A nanobody against a bacterial glyoxalase

The only tryptophan in this bacterial glyoxalase sequence sat on a strand, in a region where aromatic and methionine side chains mixed with charged residues and loops. That region was the site for a 117-residue nanobody (VHH). All structures and binding effects described here were predicted by computation, and none was measured at the bench.

Target sequence: MIKKVAFFSHRSKDVEQDKRFYGELLGLKLAMNHEDKWIEFDTPEGKTIAIETFSPEGTPPTLALETDDIEAEVARLKSEGVEFRGEIMDNKVCKMAFAIDPSGNTVMLHQIEPARLAQMEAAKEAQS

Starting nanobody: QVQLVESGGGLVQPGGSLRLSCAASRSLSRIFTVGWYRQAPGKERESVASHFFNGFTYYADSVKGRFTISRDNAKNTVYLQMNSLKPEDTAVYYCTTFDFDDFEESWGQGTQVTVSS

Co-folded model of the target and the binder:
Amino acid sequence: MIKKVAFFSHRSKDVEQDKRFYGELLGLKLAMNHEDKWIEFDTPEGKTIAIETFSPEGTPPTLALETDDIEAEVARLKSEGVEFRGEIMDNKVCKMAFAIDPSGNTVMLHQIEPARLAQMEAAKEAQS
Amino acid sequence: QVQLVESGGGLVQPGGSLRLSCAASRSLSRIFTVGWYRQAPGKERESVASHFFNGFTYYADSVKGRFTISRDNAKNTVYLQMNSLKPEDTAVYYCTTFDFDDFEESWGQGTQVTVSS
Repeated sequence: MIKKVAFFSHRSKDVEQDKRFYGELLGLKLAMNHEDKWIEFDTPEGKTIAIETFSPEGTPPTLALETDDIEAEVARLKSEGVEFRGEIMDNKVCKMAFAIDPSGNTVMLHQIEPARLAQMEAAKEAQS
Repeated sequence: QVQLVESGGGLVQPGGSLRLSCAASRSLSRIFTVGWYRQAPGKERESVASHFFNGFTYYADSVKGRFTISRDNAKNTVYLQMNSLKPEDTAVYYCTTFDFDDFEESWGQGTQVTVSS
């Protein structure tokens, strides 16, 4: 089941200039920086804008939607005829899959790994 | 941790073709992005072509329609087919990968392409 917007991601051409734009000019809070390859900025309401340097140049901005069971959601959407590009990929942090909407836009389905989610929730409670 | 070895470079006349190959030491099925960069003497390194695991591709304007990137996951190999070569394509060409598992970038040693009559 889709739970929320996870983030929007933008392909960066110049990570230092984009860090200044989002962090200094727009004043968003730097929430995570993984070696300048994936950087998250949070709005005051806690919405996440990511910039990344690993997709090809020209990769359009990508909407990511969080699901609580990506395998089930991908299987269900494929049974409804939704096109997916590539397989579900996973790592220690998250799983992702790329659906194509009826207009031809790429939409990411995202599921954060349970251990990572628990860490994030513990960090929020420590701050409250 | 991914080791990359390029091959297929050499001397070719204008209008000719070359196919560069890049052998990876690990399965490409876990690789986000494969790409080719080039660097001519005295110039900055520039992206030539990239291939995302979901099929999305990028080509520099200077090579669109002439170059084709592809990957063969069964052979753990990335290819760059270069057609209609011009003297301006003379450069050292580097294969690159970006690993999904640890977000690590890897680069090959490079292969020389020289386009000259």

Numbering ran sequentially along each chain and followed no antibody scheme. Mutations were always in the nanobody, and each step was compared with the parent, the best design up to that point. The starting design could not be placed reliably on the target.

1. T33S scored below the parent. It removed a methyl group from CDR1 while keeping the hydroxyl. Neither design had a dependable pose, so contacts could not explain the drop.

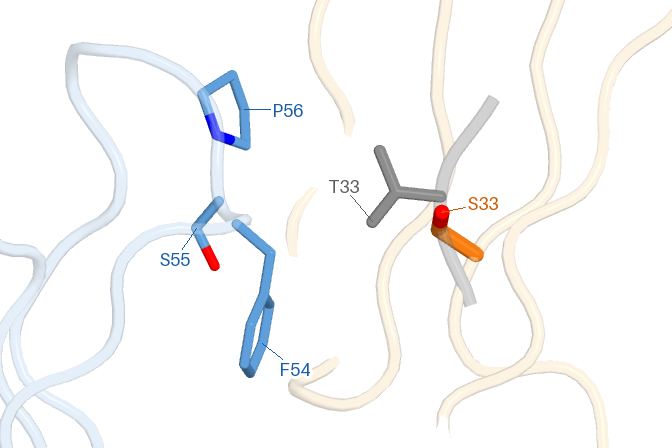
T33S beside target F54, S55 and P56, with the old side chain in gray, the new one in orange and target residues in blue. These views use one predicted model apiece and draw its polar contacts as dashes; some don't hold up in repeat predictions, and the text doesn't count them.

2. S50G+F56G also came in below the parent. Two CDR2 side chains, one a whole aromatic ring, gave way to flexible glycines. The binding position stayed uncertain, and the starting sequence was kept.

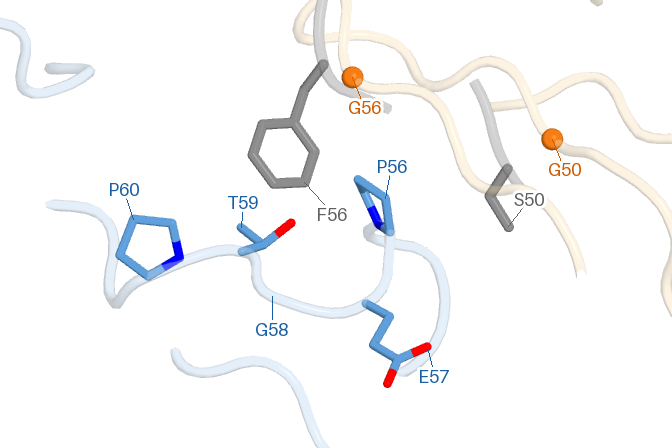
S50G+F56G beside target P56, E57, G58, T59 and P60.

3. With S50N+F56Y+F103P, the score again fell below the parent's. CDR2 gained an amide and a hydroxyl, while CDR3 traded an aromatic ring for a backbone-constraining proline. There was no settled interface from which to apportion the loss.

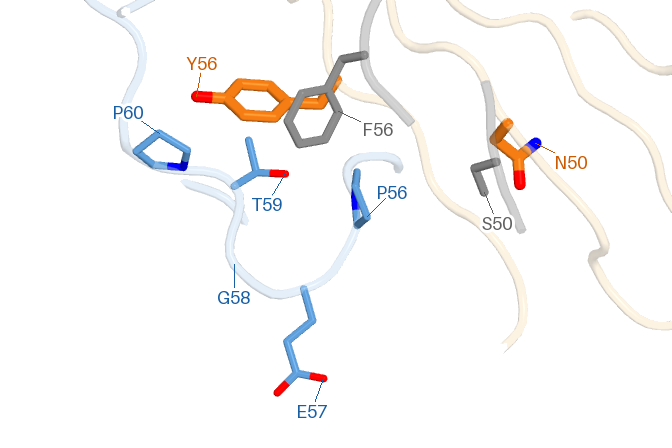
S50N+F56Y beside the target loop from P56 to P60.

4. F56N+Y58R scored below the parent. Two CDR2 aromatics became an amide and a positively charged side chain, and the nanobody still lacked a reliable placement.

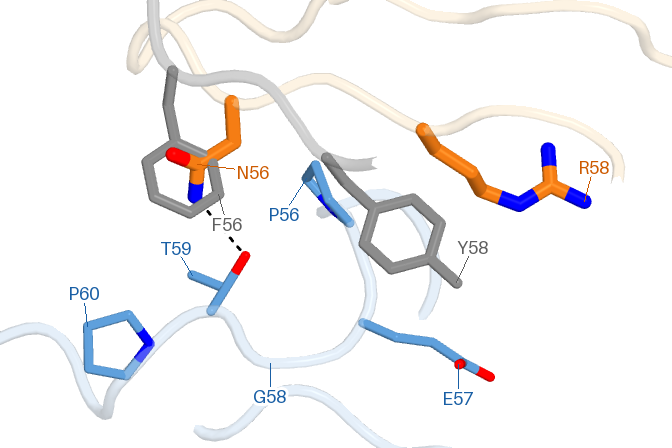
F56N+Y58R with target P56, E57, G58, T59 and P60.

5. R30N+F53Y scored above the parent and replaced it. A defined pose now appeared. In CDR1, the new N30 hydrogen-bonded to the backbone of target D90, while in CDR2, Y53 lay against target M89 and F98. A short amide is a natural partner for exposed loop backbone, and an aromatic ring suits methionine and phenylalanine. Either mutation, or both, could have settled the pose.

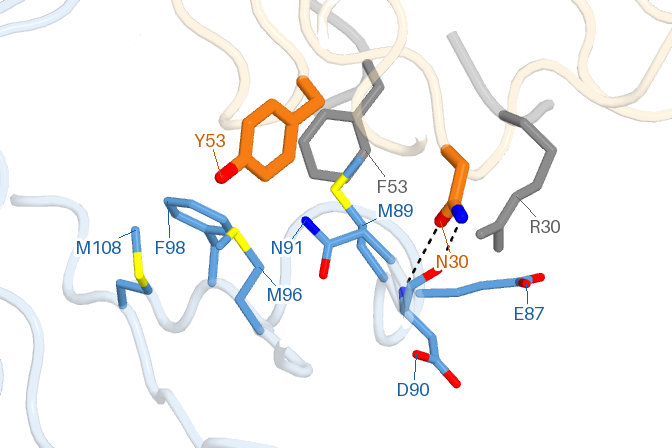
R30N+F53Y near target E87, M89, D90, N91, M96 and F98.

6. F100Y lifted the score above the parent's and was carried forward. The CDR3 phenylalanine had rested against target M89, D90, N91 and M96. Tyrosine kept these contacts, reached target C94 and added a hydrogen bond to target N91. Nanobody F32 also gained contact with target F98. Since only a hydroxyl had been added, the position seemed to reward a polar group able to engage the loop.

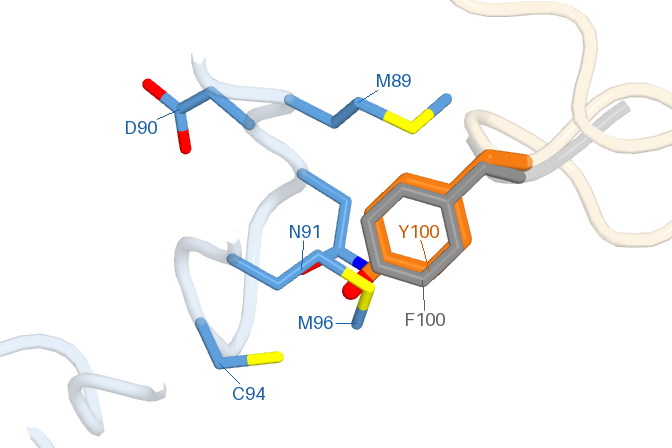
F100Y with target M89, D90, N91, C94 and M96.

7. F32W+F52Y scored far below the parent, and the pose became unreliable. Nanobody F32 had sat among target F54, M89, M96 and F98, while nanobody F52 had covered target F54, S55, P56 and T59. The larger indole may have crowded the hydrophobic cluster, though this step could not separate the two mutations.

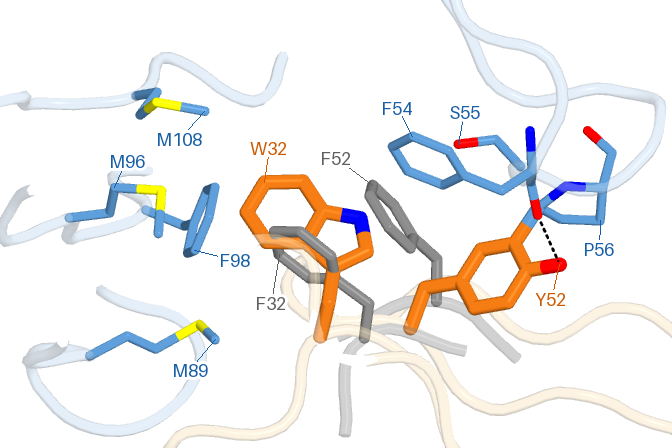
F32W+F52Y near target F54, S55, P56, M89, M96 and F98.

8. T33H+Y100F+F103L dropped far below the parent, leaving no trustworthy pose. Nanobody T33 had hydrogen-bonded to the backbone of target F54 and touched target P56, a setting that a bulkier histidine might not fit. Y100F removed the hydroxyl added in step 6. Leucine replaced a ring that had met target H34, K37, W38 and F54. Three separate contact points were disturbed at once.

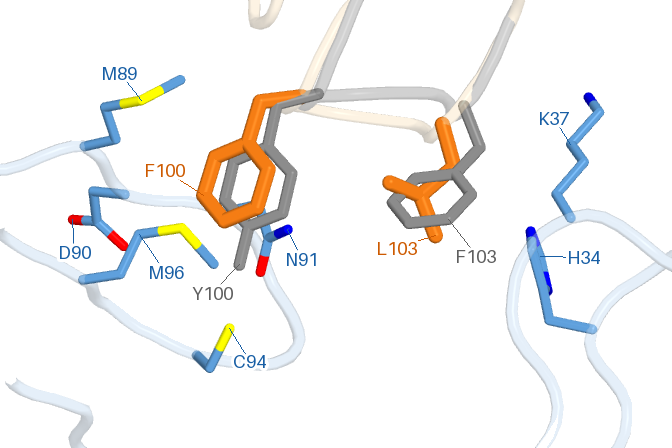
Y100F+F103L with target H34, K37, M89, D90, N91 and M96.

9. For Y53G+Y100Q+E104L, the score was far below the parent's and the placement was lost. Nanobody Y53 had contacted target G86, M89 and F98 and hydrogen-bonded to the backbone of target E87, which glycine had no side chain to reproduce. Y100Q removed a second ring beside target M89, whereas nanobody E104 had only grazed target K37. Losing both tyrosines was a plausible cause.

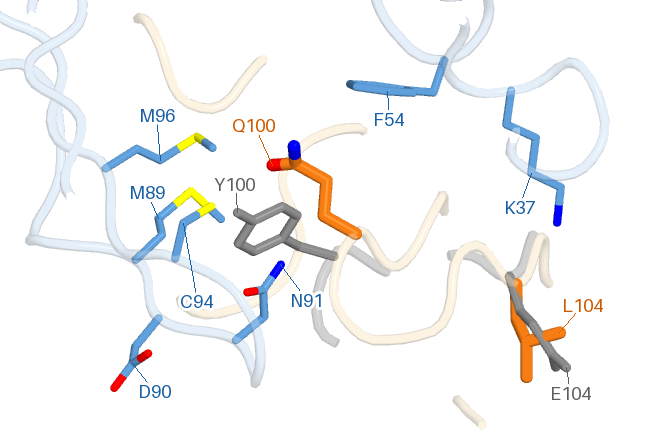
Y100Q+E104L laid onto the earlier design's pose, near target K37, F54, M89, N91 and M96.

10. N30H+Y53N+N54D likewise scored far below the parent, with no dependable pose. It altered both residues that had bonded to backbone at target E87 and D90. Nanobody N54 had touched target F98 and T106 and bonded through its backbone to target R85. Aspartate would put a charge beside the target F98 ring, a possible further cost.

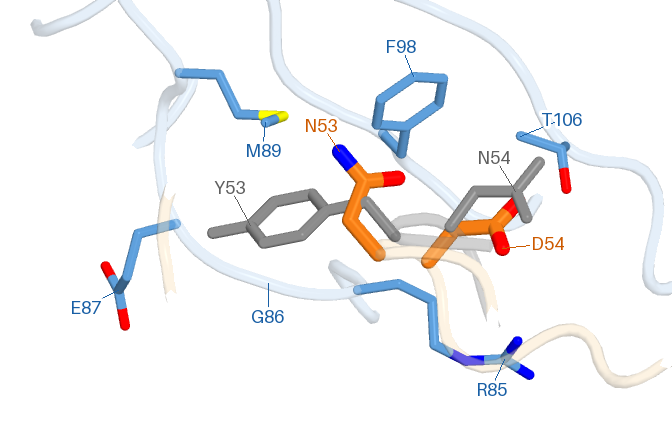
Y53N+N54D laid onto the earlier design's pose, near target R85, G86, E87, M89, F98 and T106.

11. Y53N+Y100F scored below the parent. The pose survived, so the losses could be seen. Of the tyrosine's partners, nanobody N53 kept only target M89. Nanobody F100 lost the hydrogen bond to target N91 and the contact with target D90, and nanobody F32 slipped away from target F98. This largely reversed step 6 and suggested that asparagine was too short to span the surface Y53 had covered.

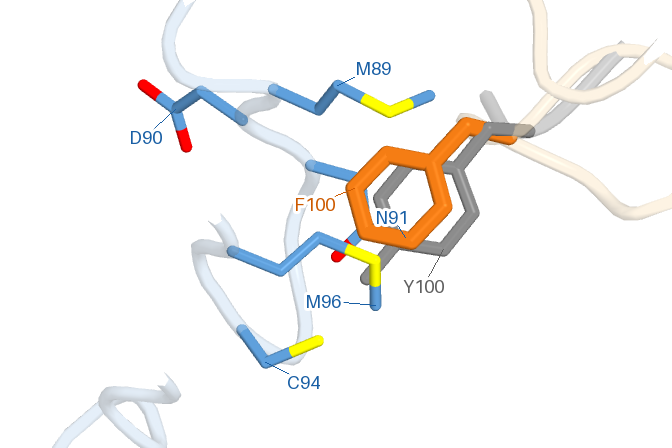
Y100F beside target M89, D90, N91, C94 and M96.

12. F32W+D101A landed far below the parent and could not be placed with confidence. Nanobody D101 had only brushed target D90, whereas F32 was central to the hydrophobic cluster. Tryptophan at 32 had now accompanied two lost poses with different partner mutations, which pointed toward a size limit without isolating it.

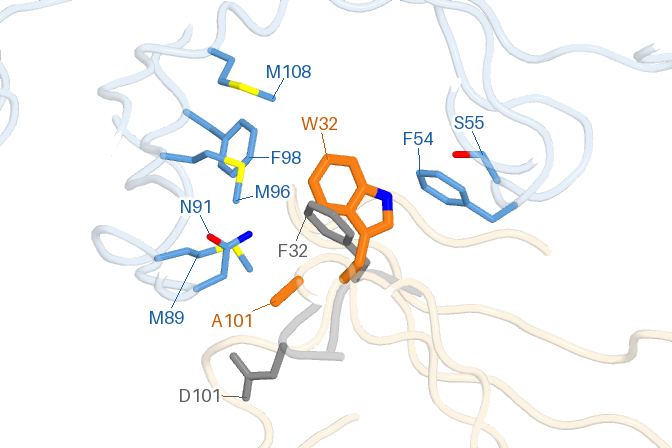
F32W+D101A near target F54, S55, M89, N91, M96 and F98.

13. F52W+N54V scored below the parent. Nanobody W52 kept target P56 and T59 but exchanged target F54 and S55 for F98 and T106. Valine at 54 touched target R85 and F98, without the earlier backbone hydrogen bond. Nanobody F32 gained target S55, while Y53 lost target F98. The larger ring and branched valine appeared to rearrange CDR2 without improving its fit.

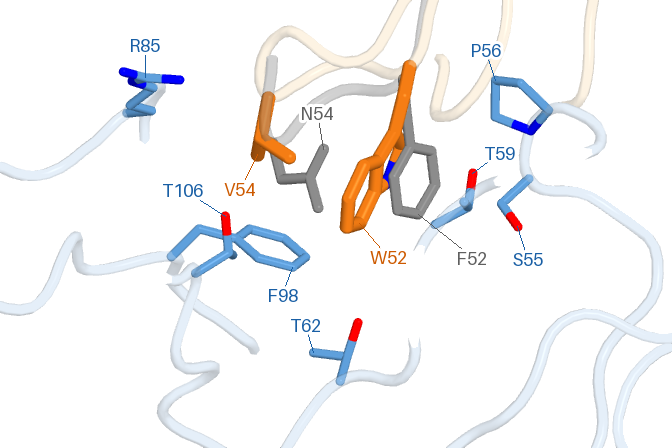
F52W+N54V with target S55, P56, T59, R85, F98 and T106.

14. On its own, F52N scored below the parent. Asparagine kept target P56 but gave up target F54, S55 and T59. Nanobody F32 also lost target M96, and nanobody N54 lost target T106. The ring at 52 therefore seemed both to cover the target loop and to hold its neighbours in place.

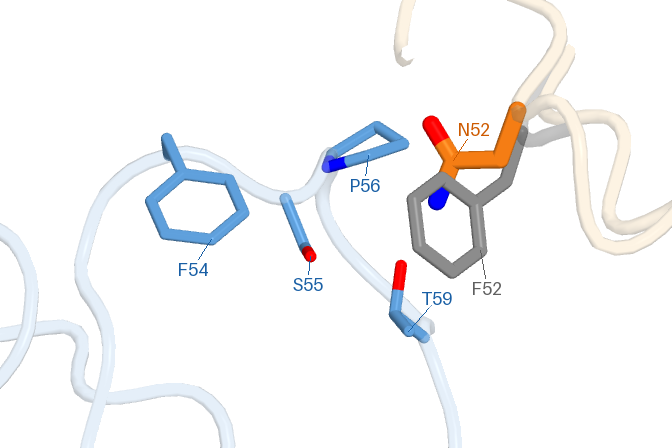
F52N beside target F54, S55, P56 and T59.

15. Y100N+F103W scored above the parent and took its place. Nanobody N100 gave up contact with target C94 and M96, but kept the hydrogen bond to target N91 and added one to the backbone of target D90. Nanobody W103 retained the phenylalanine's contacts with target H34, K37, W38 and F54, including its backbone hydrogen bond to K37. Nanobody F32 lost target F98. Better polar pairing at 100 or a broader ring at 103 could have accounted for the gain.

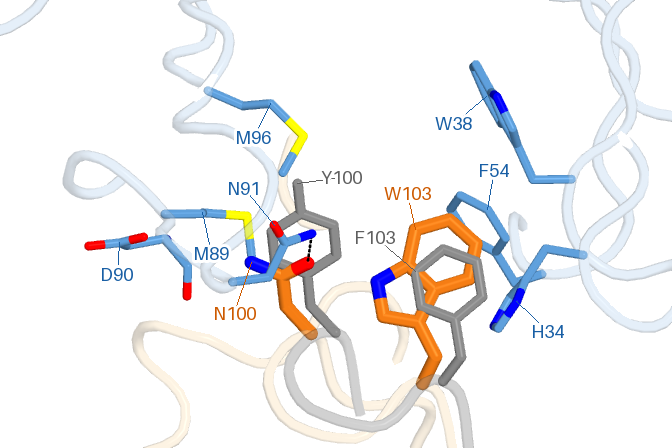
Y100N+F103W with target H34, W38, F54, M89, D90, N91 and M96.

16. N100F sent the score far below the parent's. Phenylalanine regained contact with target C94 and M96, yet lost the hydrogen bond to target D90 and bonded to target N91 only through its own backbone. Touching more residues did not compensate. Together with step 6, this single mutation suggested that hydrogen bonding from the side chain mattered more here than hydrophobic bulk.

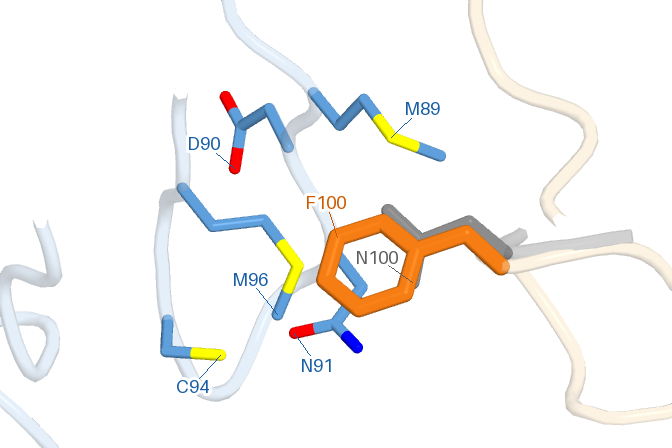
N100F with target M89, D90, N91, C94 and M96.

17. S29P+S50L scored far below the parent, and the pose was no longer reliable. Nanobody S29 had made only marginal contact with target M89, but proline could have distorted CDR1 just ahead of N30. Nanobody S50 had rested against target P56, where leucine may have been too large. Neither explanation was tested alone.

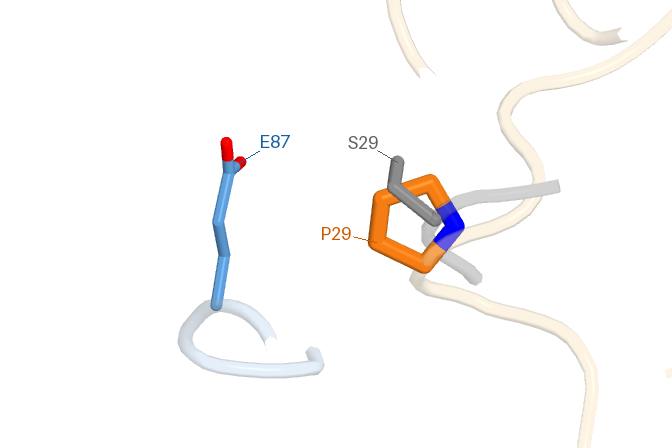
S29P shown with target E87.

18. F52Y+N54G+Y58R came out above the parent and was kept. Nanobody Y52 held the old contacts with target F54, S55, P56 and T59 and added target F98. Nanobody G54 shed the asparagine's packing, and its backbone hydrogen bond moved from target R85 to T106, perhaps because glycine let CDR2 settle closer. Nanobody R58 touched target E57 as tyrosine had, now with a complementary charge, although no salt bridge was evident. Credit could not be divided, but the tolerance of F52Y here strengthened the suspicion that F32W had caused the drop in step 7.

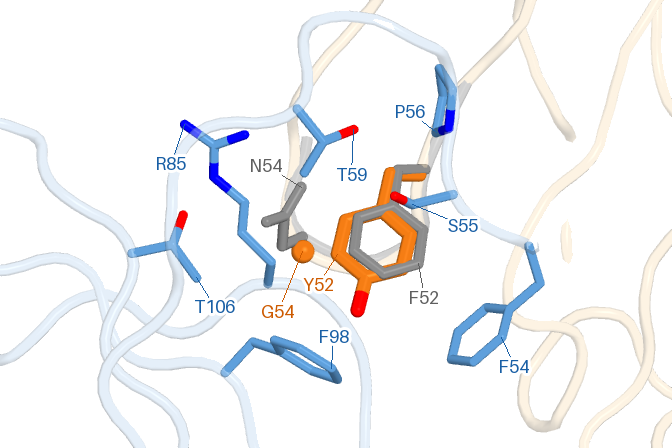
F52Y+N54G with target F54, S55, P56, T59, R85, F98 and T106.

The step 18 design was the best overall. It carried R30N+F52Y+F53Y+N54G+Y58R+F100N+F103W, scored far above the start and had a confidently predicted interface.

Final nanobody: QVQLVESGGGLVQPGGSLRLSCAASRSLSNIFTVGWYRQAPGKERESVASHYYGGFTRYADSVKGRFTISRDNAKNTVYLQMNSLKPEDTAVYYCTTFDNDDWEESWGQGTQVTVSS

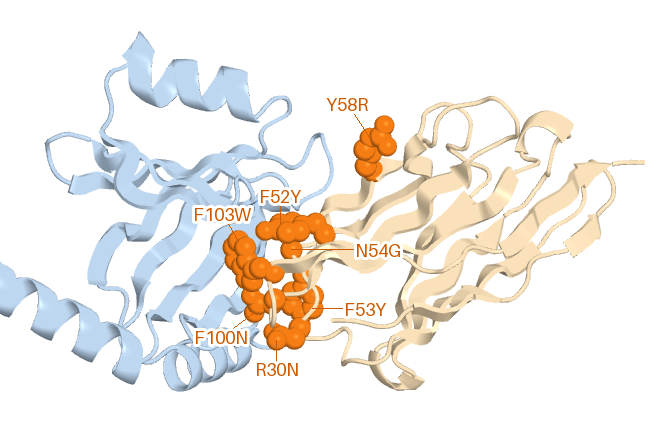
The final complex, with the target pale blue, the nanobody pale orange and side chains that differ from the start as orange spheres.

For this target, the predictions favored an aromatic core bordered by hydrogen bonds. Nanobody F32, Y52 and Y53 together covered target F54, M89, M96 and F98, while nanobody W103 and F98 met target K37 and F54, with W103 also reaching target H34 and W38. The target loop at D90 and N91 suited polar partners, with asparagine at nanobody positions 30 and 100. Along the target loop from F54 to P60, the favored design kept small T33 and S50 and aromatic F56, and set R58 beside target E57. Nanobody G54 supplied a backbone bond to target T106.

Single mutations argued most directly against phenylalanine at 100, asparagine at 52 and serine at 33. Combined mutations gave less certain warnings against tryptophan at 32 or 52, replacing the serine at 50, and removing the rings at 53, 56 or 103. Overall, the predictions favored rings sized to fit the hydrophobic patch and short amides where the target offered loop backbone.